The target was a terpene synthase N-terminal domain-containing protein from ginger, Zingiber officinale, possibly a single domain of it.

Target sequence: MDGQECAIPHEHLHKEERERINVLKEQTRKLIREKQQVAEQLQLIDHLQQLGVAYHFKDEIANVLSRLHASLDHVSSELKDDLHATSLLFRLLRTHRR

Starting design: QSKKKKKKLKKEIKNFAKQAGKESPKGQIVYELFEEEFGDDFEEVEVDENKYQDIMGSFEFFLKGHISKKKLKKLLKSFKN

This 81-residue minibinder lay against a mostly helical stretch of the target, from Leu72 to Thr95. Its third helix faced target Arg91 and Arg94 and set Phe61 against target Leu72, Phe90 and Leu93. A loop followed, and the fourth helix covered target Lys80, Asp81, Leu83, Thr86 and Ser87. All structures and binding changes here were computed, not measured in the lab.

Each round altered the parent sequence, meaning the best design so far. Substitutions always refer to the binder.

## Round 1

Gln53Glu with Met56Leu left the predicted hold on the target far looser, with no reliable pose. Gln53 had hydrogen-bonded to target Arg94, which Met56 also lay against. Glutamate might seem suited to arginine, but it loses the amide's donor group, and leucine has less reach than methionine.

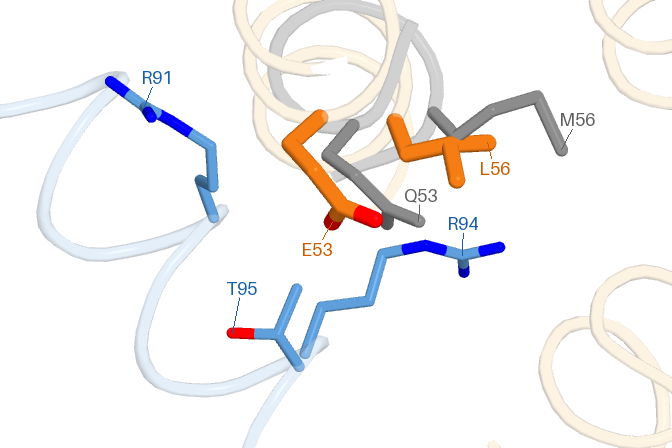
Gln53Glu and Met56Leu are overlaid on the parent pose near target Arg91, Arg94 and Thr95, with old side chains gray, new ones orange and target residues blue. Here and below, any dashes link polar atoms that lie close in one sampled model; the text follows the consensus of the predictions, so the two can differ.

## Round 2

The His66Ser, Leu75Tyr variant lost much predicted strength and could not be placed confidently. His66 had hydrogen-bonded to target Asp73, which serine may be too short to reach. Tyrosine may have crowded the spot where Leu75 met target Leu83 and Thr86.

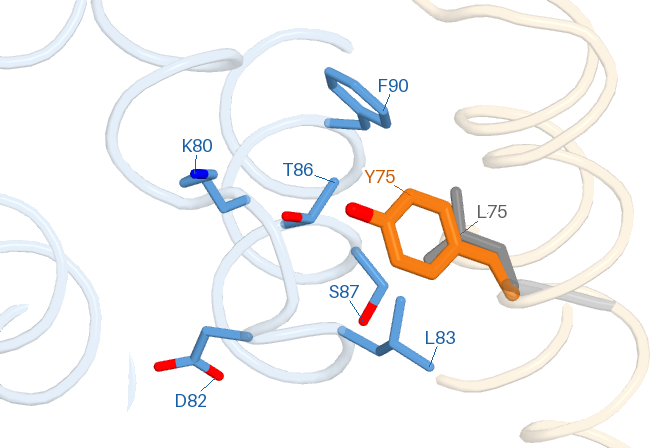
Leu75Tyr is overlaid on the parent pose near target Leu83, Thr86 and Phe90.

## Round 3

With Lys64Arg and Leu75Ile, the binder was predicted to bind far more loosely, in no definite position. Lys64 had made no lasting contact, so suspicion fell on isoleucine, whose branch near the backbone may fit target Leu83 and Thr86 poorly.

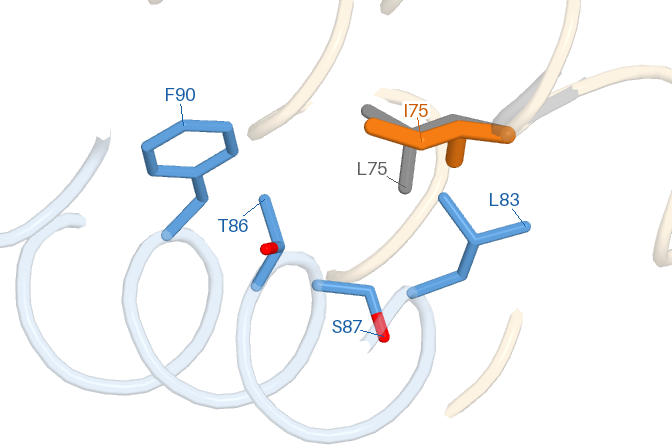
Leu75Ile is overlaid on the parent pose near target Leu83, Thr86 and Ser87.

## Round 4

For Lys64Arg with Ile67Leu, the forecast was much worse binding and an uncertain pose. Ile67, in the loop, had rested on target Phe90, and its shape may matter there. Because Lys64Arg was present again, it could not be cleared either.

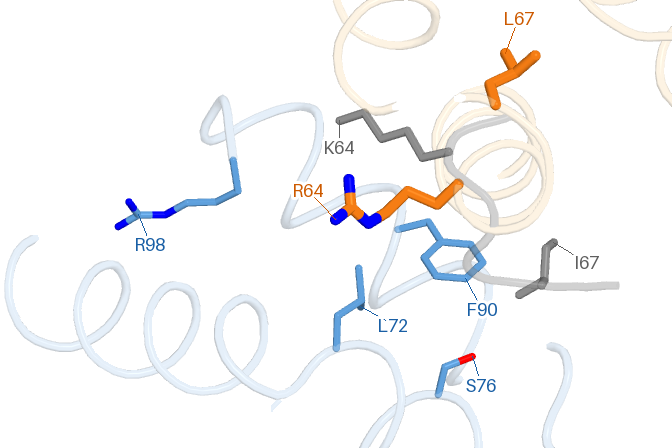
Ile67Leu and Lys64Arg are overlaid on the parent pose near target Leu72, Phe90 and Arg98.

## Round 5

The Met56Ser, Phe61Tyr, Phe79Tyr variant was predicted to associate far less readily, with no dependable pose. Tyrosine would bring a hydroxyl to the nonpolar patch of target Leu72, Phe90 and Leu93 that Phe61 had covered. The other substitutions altered side chains touching target Arg94 and Ser87.

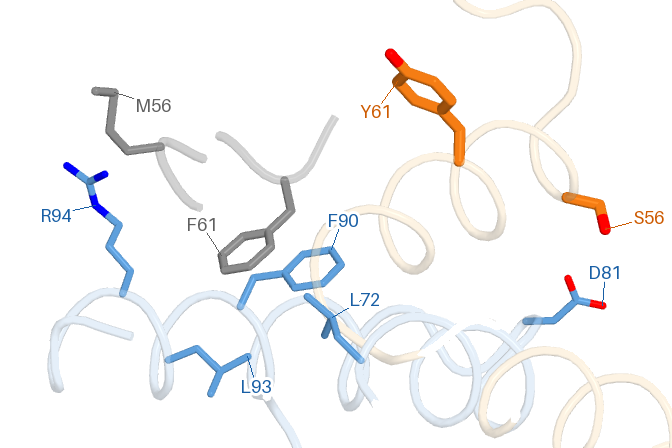
Phe61Tyr and Met56Ser are overlaid on the parent pose near target Phe90, Leu93 and Arg94.

## Round 6

Lys74His with Leu75Phe greatly loosened the modelled hold and left the pose unresolved. Lys74 had formed a salt bridge with target Asp81, which a shorter, mostly neutral histidine is unlikely to keep. Phenylalanine added bulk beside target Leu83.

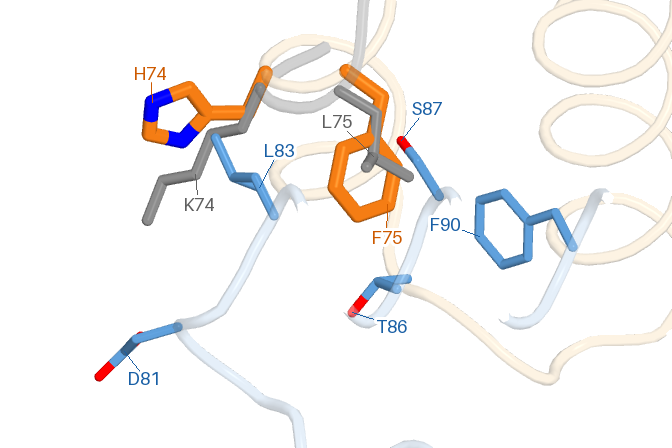
Leu75Phe and Lys74His are shown with target Asp81, Leu83 and Thr86.

## Round 7

The interaction made by Gln53Asp, Gly57Val and His66Ile was computed to be far weaker, with no settled pose. Gly57 had only grazed target Phe90 and Arg94, but there may have been little room for valine. The hydrogen bonds to target Arg94 and Asp73 were also at risk.

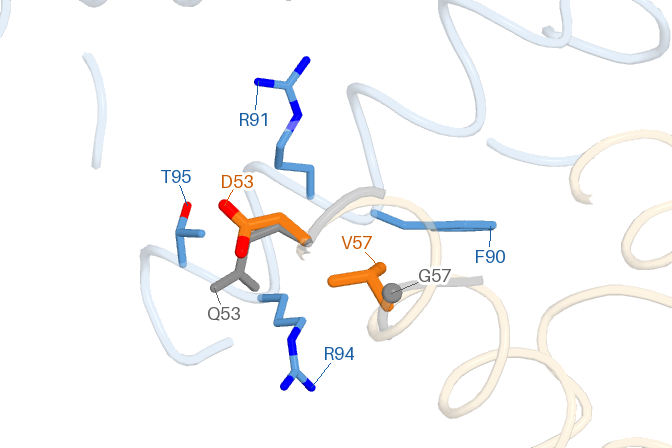
Gln53Asp and Gly57Val are overlaid on the parent pose near target Phe90, Arg91 and Arg94.

## Round 8

With Asp54Lys and Met56Asp, predicted binding was far looser and the placement unreliable. Lysine reversed the charge that had paired with target Arg91, while aspartate removed the long nonpolar chain beside target Arg94. Their effects could not be separated.

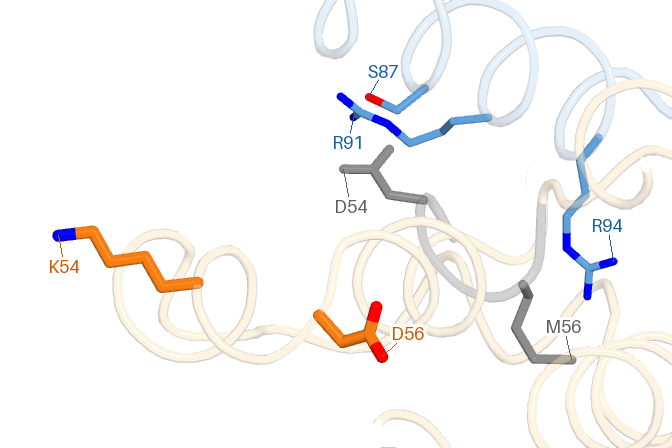
Asp54Lys and Met56Asp are overlaid on the parent pose near target Ser87, Arg91 and Arg94.

## Round 9

Glu60Asp, Ile67Leu and Lys74Tyr pointed to much worse predicted binding, without a clear pose. Aspartate shortened the acid reaching target Arg94, tyrosine removed the charge facing target Asp81, and leucine reshaped the contact with target Phe90.

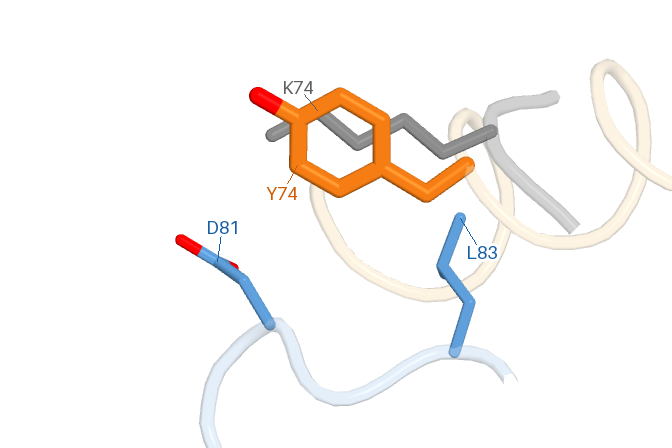
Lys74Tyr is shown with target Asp81 and Leu83.

## Round 10

The Asn50Phe, Asp54Arg, Lys74Arg variant was predicted to associate more readily and became the parent sequence. Phe50 gave up a hydrogen bond to target Arg91 but lay against it and target Gln50. Arg54 traded the Arg91 salt bridge for a hydrogen bond to target His84 and contact with target Leu88, so a positive charge was tolerable here. Arg74 kept lysine's contacts with target Asp81 and Leu83. The gain belonged to the combination.

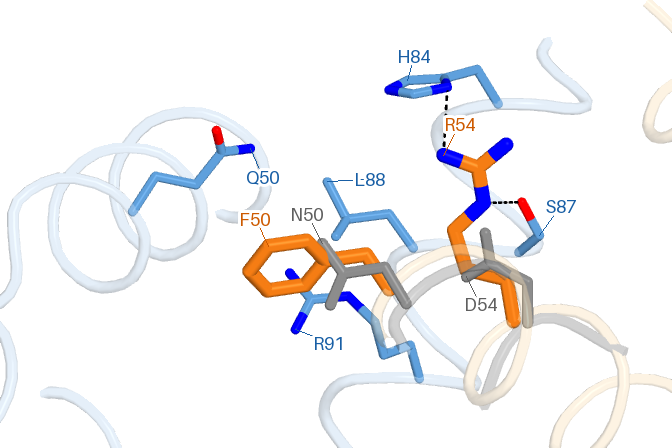
Asp54Arg and Asn50Phe are shown with target Gln50, His84, Leu88 and Arg91.

## Round 11

Phe61Trp with Ser78Gln left the predicted hold far looser. Trp61 still met target Leu72, Phe90 and Leu93, and Gln78 still met target Leu83, so their contacts did not explain the drop. Binder Arg54 now lay close to target Arg91, a possible source of repulsion.

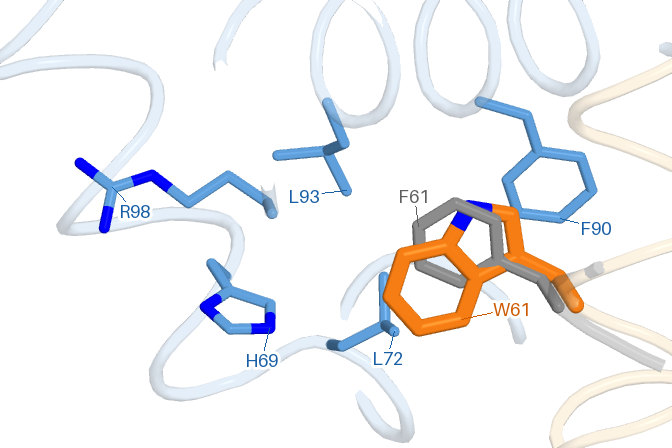
Phe61Trp is shown with target Leu72, Phe90 and Leu93.

## Round 12

The Ser58Thr, Glu60Leu, Phe79Tyr variant lost much computed strength, along with a credible pose. Leucine could not replace Glu60's salt bridge to target Arg94. The other substitutions added bulk near target Ser87, which Ser58 had brushed and Phe79 had rested on.

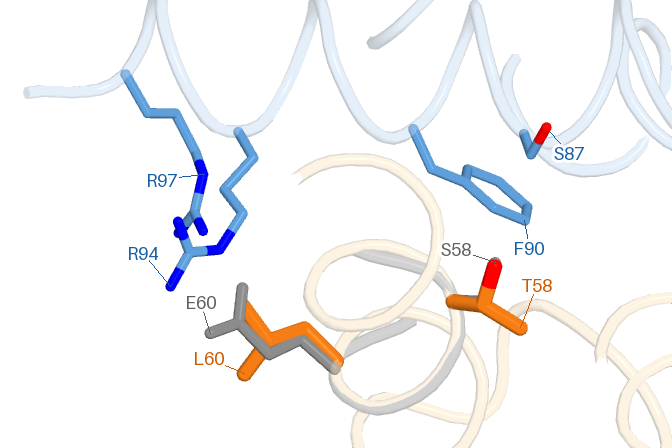
Glu60Leu and Ser58Thr are overlaid on the parent pose near target Ser87, Phe90 and Arg94.

## Round 13

With Lys64Glu, Ile67Lys and Lys71Arg, the binder was predicted to bind far more loosely and found no firm placement. Lysine put a charge where Ile67 had met target Phe90, plausibly a poor exchange. Arginine enlarged a side chain lying along target Lys80, Leu83 and Thr86.

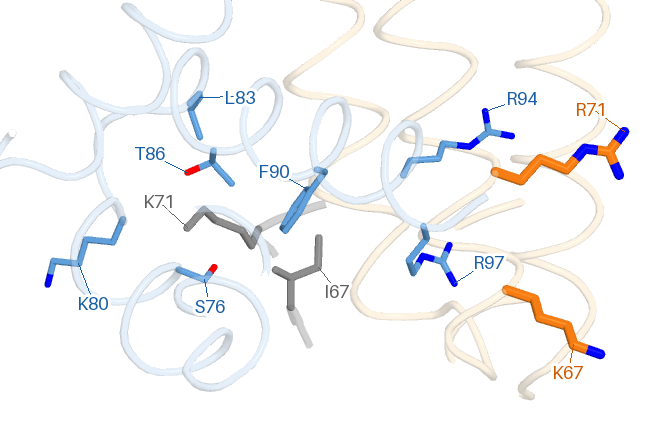
Lys71Arg and Ile67Lys are overlaid on the parent pose near target Lys80, Thr86 and Phe90.

## Round 14

For Arg54Glu, Arg74Lys and Leu75Phe, the forecast was much worse binding. Glu54 formed a salt bridge with target Arg91, and Lys74 kept the one with target Asp81. Phe75, however, left target Leu83 and Thr86 for Phe90, while binder Ser78 and Phe79 lost their contacts. The larger ring may have displaced the fourth helix.

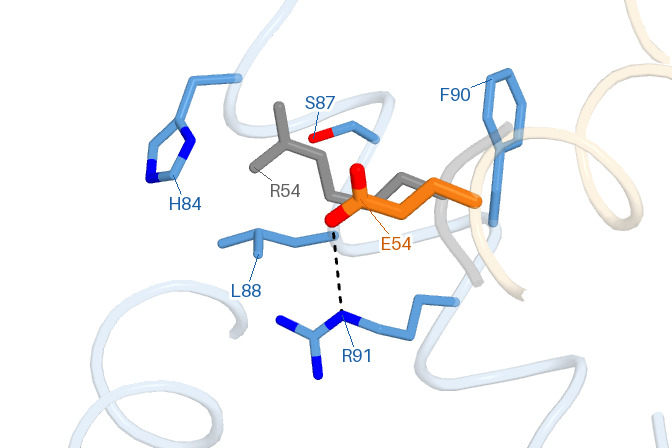
Arg54Glu is shown with target His84, Ser87 and Arg91.

## Round 15

The Lys64Glu, Leu75Gln variant was expected to associate far less readily, and its pose was uncertain. Lys64 had no steady partner, whereas Leu75 had nestled against target Leu83, Thr86 and Ser87. A polar amide probably replaced that nonpolar contact poorly.

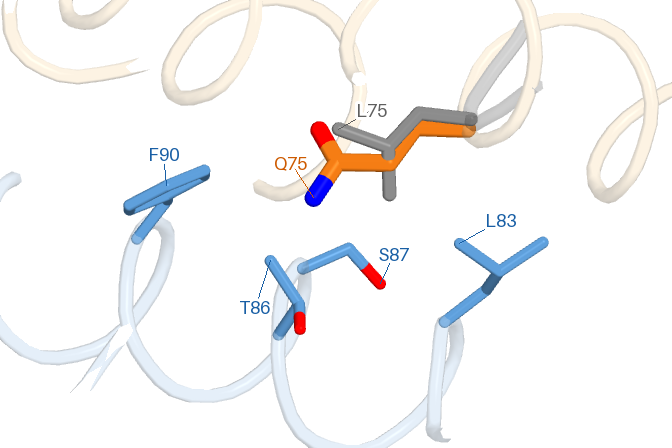
Leu75Gln is overlaid on the parent pose near target Leu83, Thr86 and Ser87.

## Round 16

Arg74Tyr with Leu75Phe made the modelled hold far looser, with no trustworthy pose. As in round 6, the pair removed the positive charge facing target Asp81 and enlarged the side chain beside target Leu83.

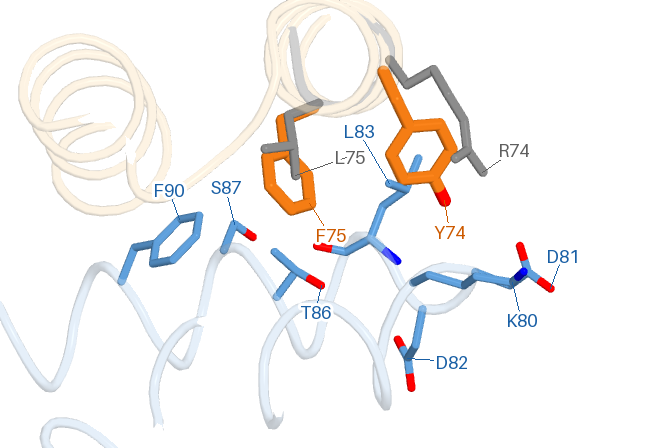
Leu75Phe and Arg74Tyr are overlaid on the parent pose near target Asp81, Leu83 and Thr86.

## Round 17

The Phe50Asn, Arg54Glu variant gained predicted strength and became the parent sequence. Asn50 dropped the contact with target Gln50 but stayed against target Arg91. Glu54 gave up target His84 and Leu88 and formed a salt bridge with Arg91, plausibly a better match than arginine beside arginine. Its presence here suggested that the loss in round 14 arose from the other substitutions.

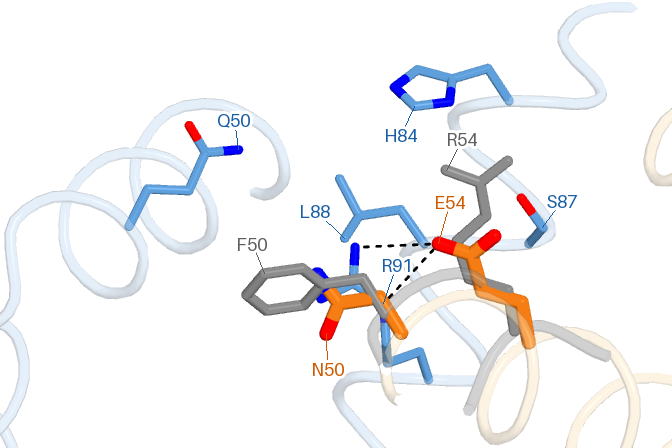
Arg54Glu and Phe50Asn are shown with target Gln50, His84 and Arg91.

## Round 18

With Val45Ile and Lys64Glu, the binder was predicted to bind about as well as the parent sequence, which was retained. Position 45 stayed out of the interface. Glu64 just reached target Arg97, and binder Glu60 gained a salt bridge to it, with no evident benefit. This tolerance suggested that Lys64Glu was not the main problem in rounds 13 and 15.

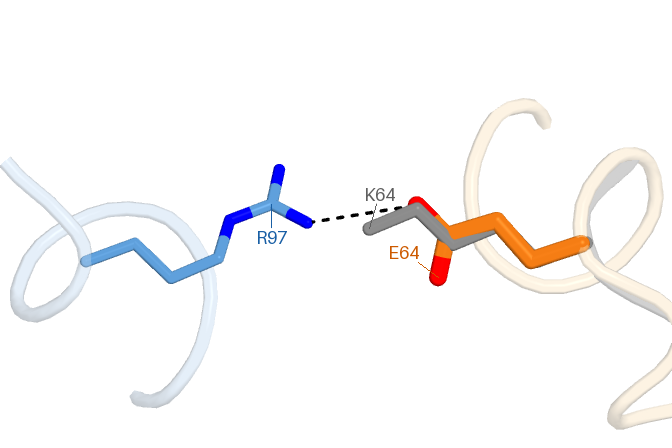
Lys64Glu is shown with target Arg97.

## Round 19

Met56Tyr with Lys71Ile gave much worse predicted binding. Tyr56 stayed against target Arg94, as methionine had. Ile71 lost lysine's hydrogen bond to the backbone of target Lys80 and its contact with target Thr86, making it the likelier cause, though it was not tested alone.

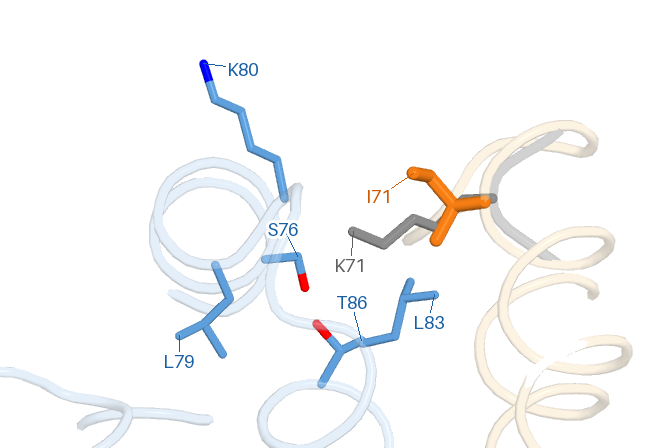
Lys71Ile is shown with target Lys80, Leu83 and Thr86.

## The final design and what the target favors

The best design came from round 17.

Final sequence: QSKKKKKKLKKEIKNFAKQAGKESPKGQIVYELFEEEFGDDFEEVEVDENKYQEIMGSFEFFLKGHISKKKLKRLLKSFKN

It differed from the start only by Asp54Glu and Lys74Arg, yet was predicted to bind far better, with a confidently modelled interface. Both substitutions kept the charge and salt-bridge partner while lengthening the side chain. Better reach may explain the gain, but neither was isolated.

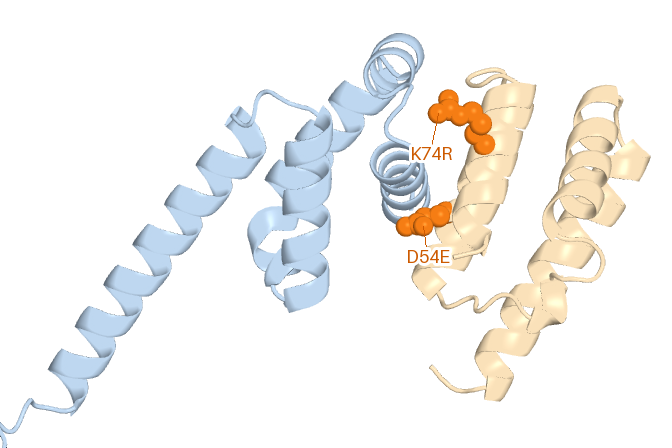
The final complex is shown with the target pale blue, the binder pale orange and the side chains that differ from the start as orange spheres.

The predictions favored a nonpolar center flanked by complementary charges. At the center, binder Phe61 and Ile67 covered the patch around target Phe90, and Leu75 fitted target Leu83, Thr86 and Ser87. On one side, glutamates at binder positions 54 and 60 paired with target Arg91 and Arg94, supported by Gln53's hydrogen bond and Met56's long chain. On the other, binder Arg74 paired with target Asp81, while Lys71 and His66 hydrogen-bonded to the target's Lys80 backbone and Asp73.

The predictions argued against replacing Leu75, even with isoleucine, adding bulk or polarity at binder position 61, altering Ile67, shortening or neutralizing Glu60, and removing the positive charge at 71 or 74. Binder positions 50 and 54 accepted quite different side chains, and 45 and 64 tolerated the pair tried in round 18. Since every round combined substitutions, these preferences remain inferences.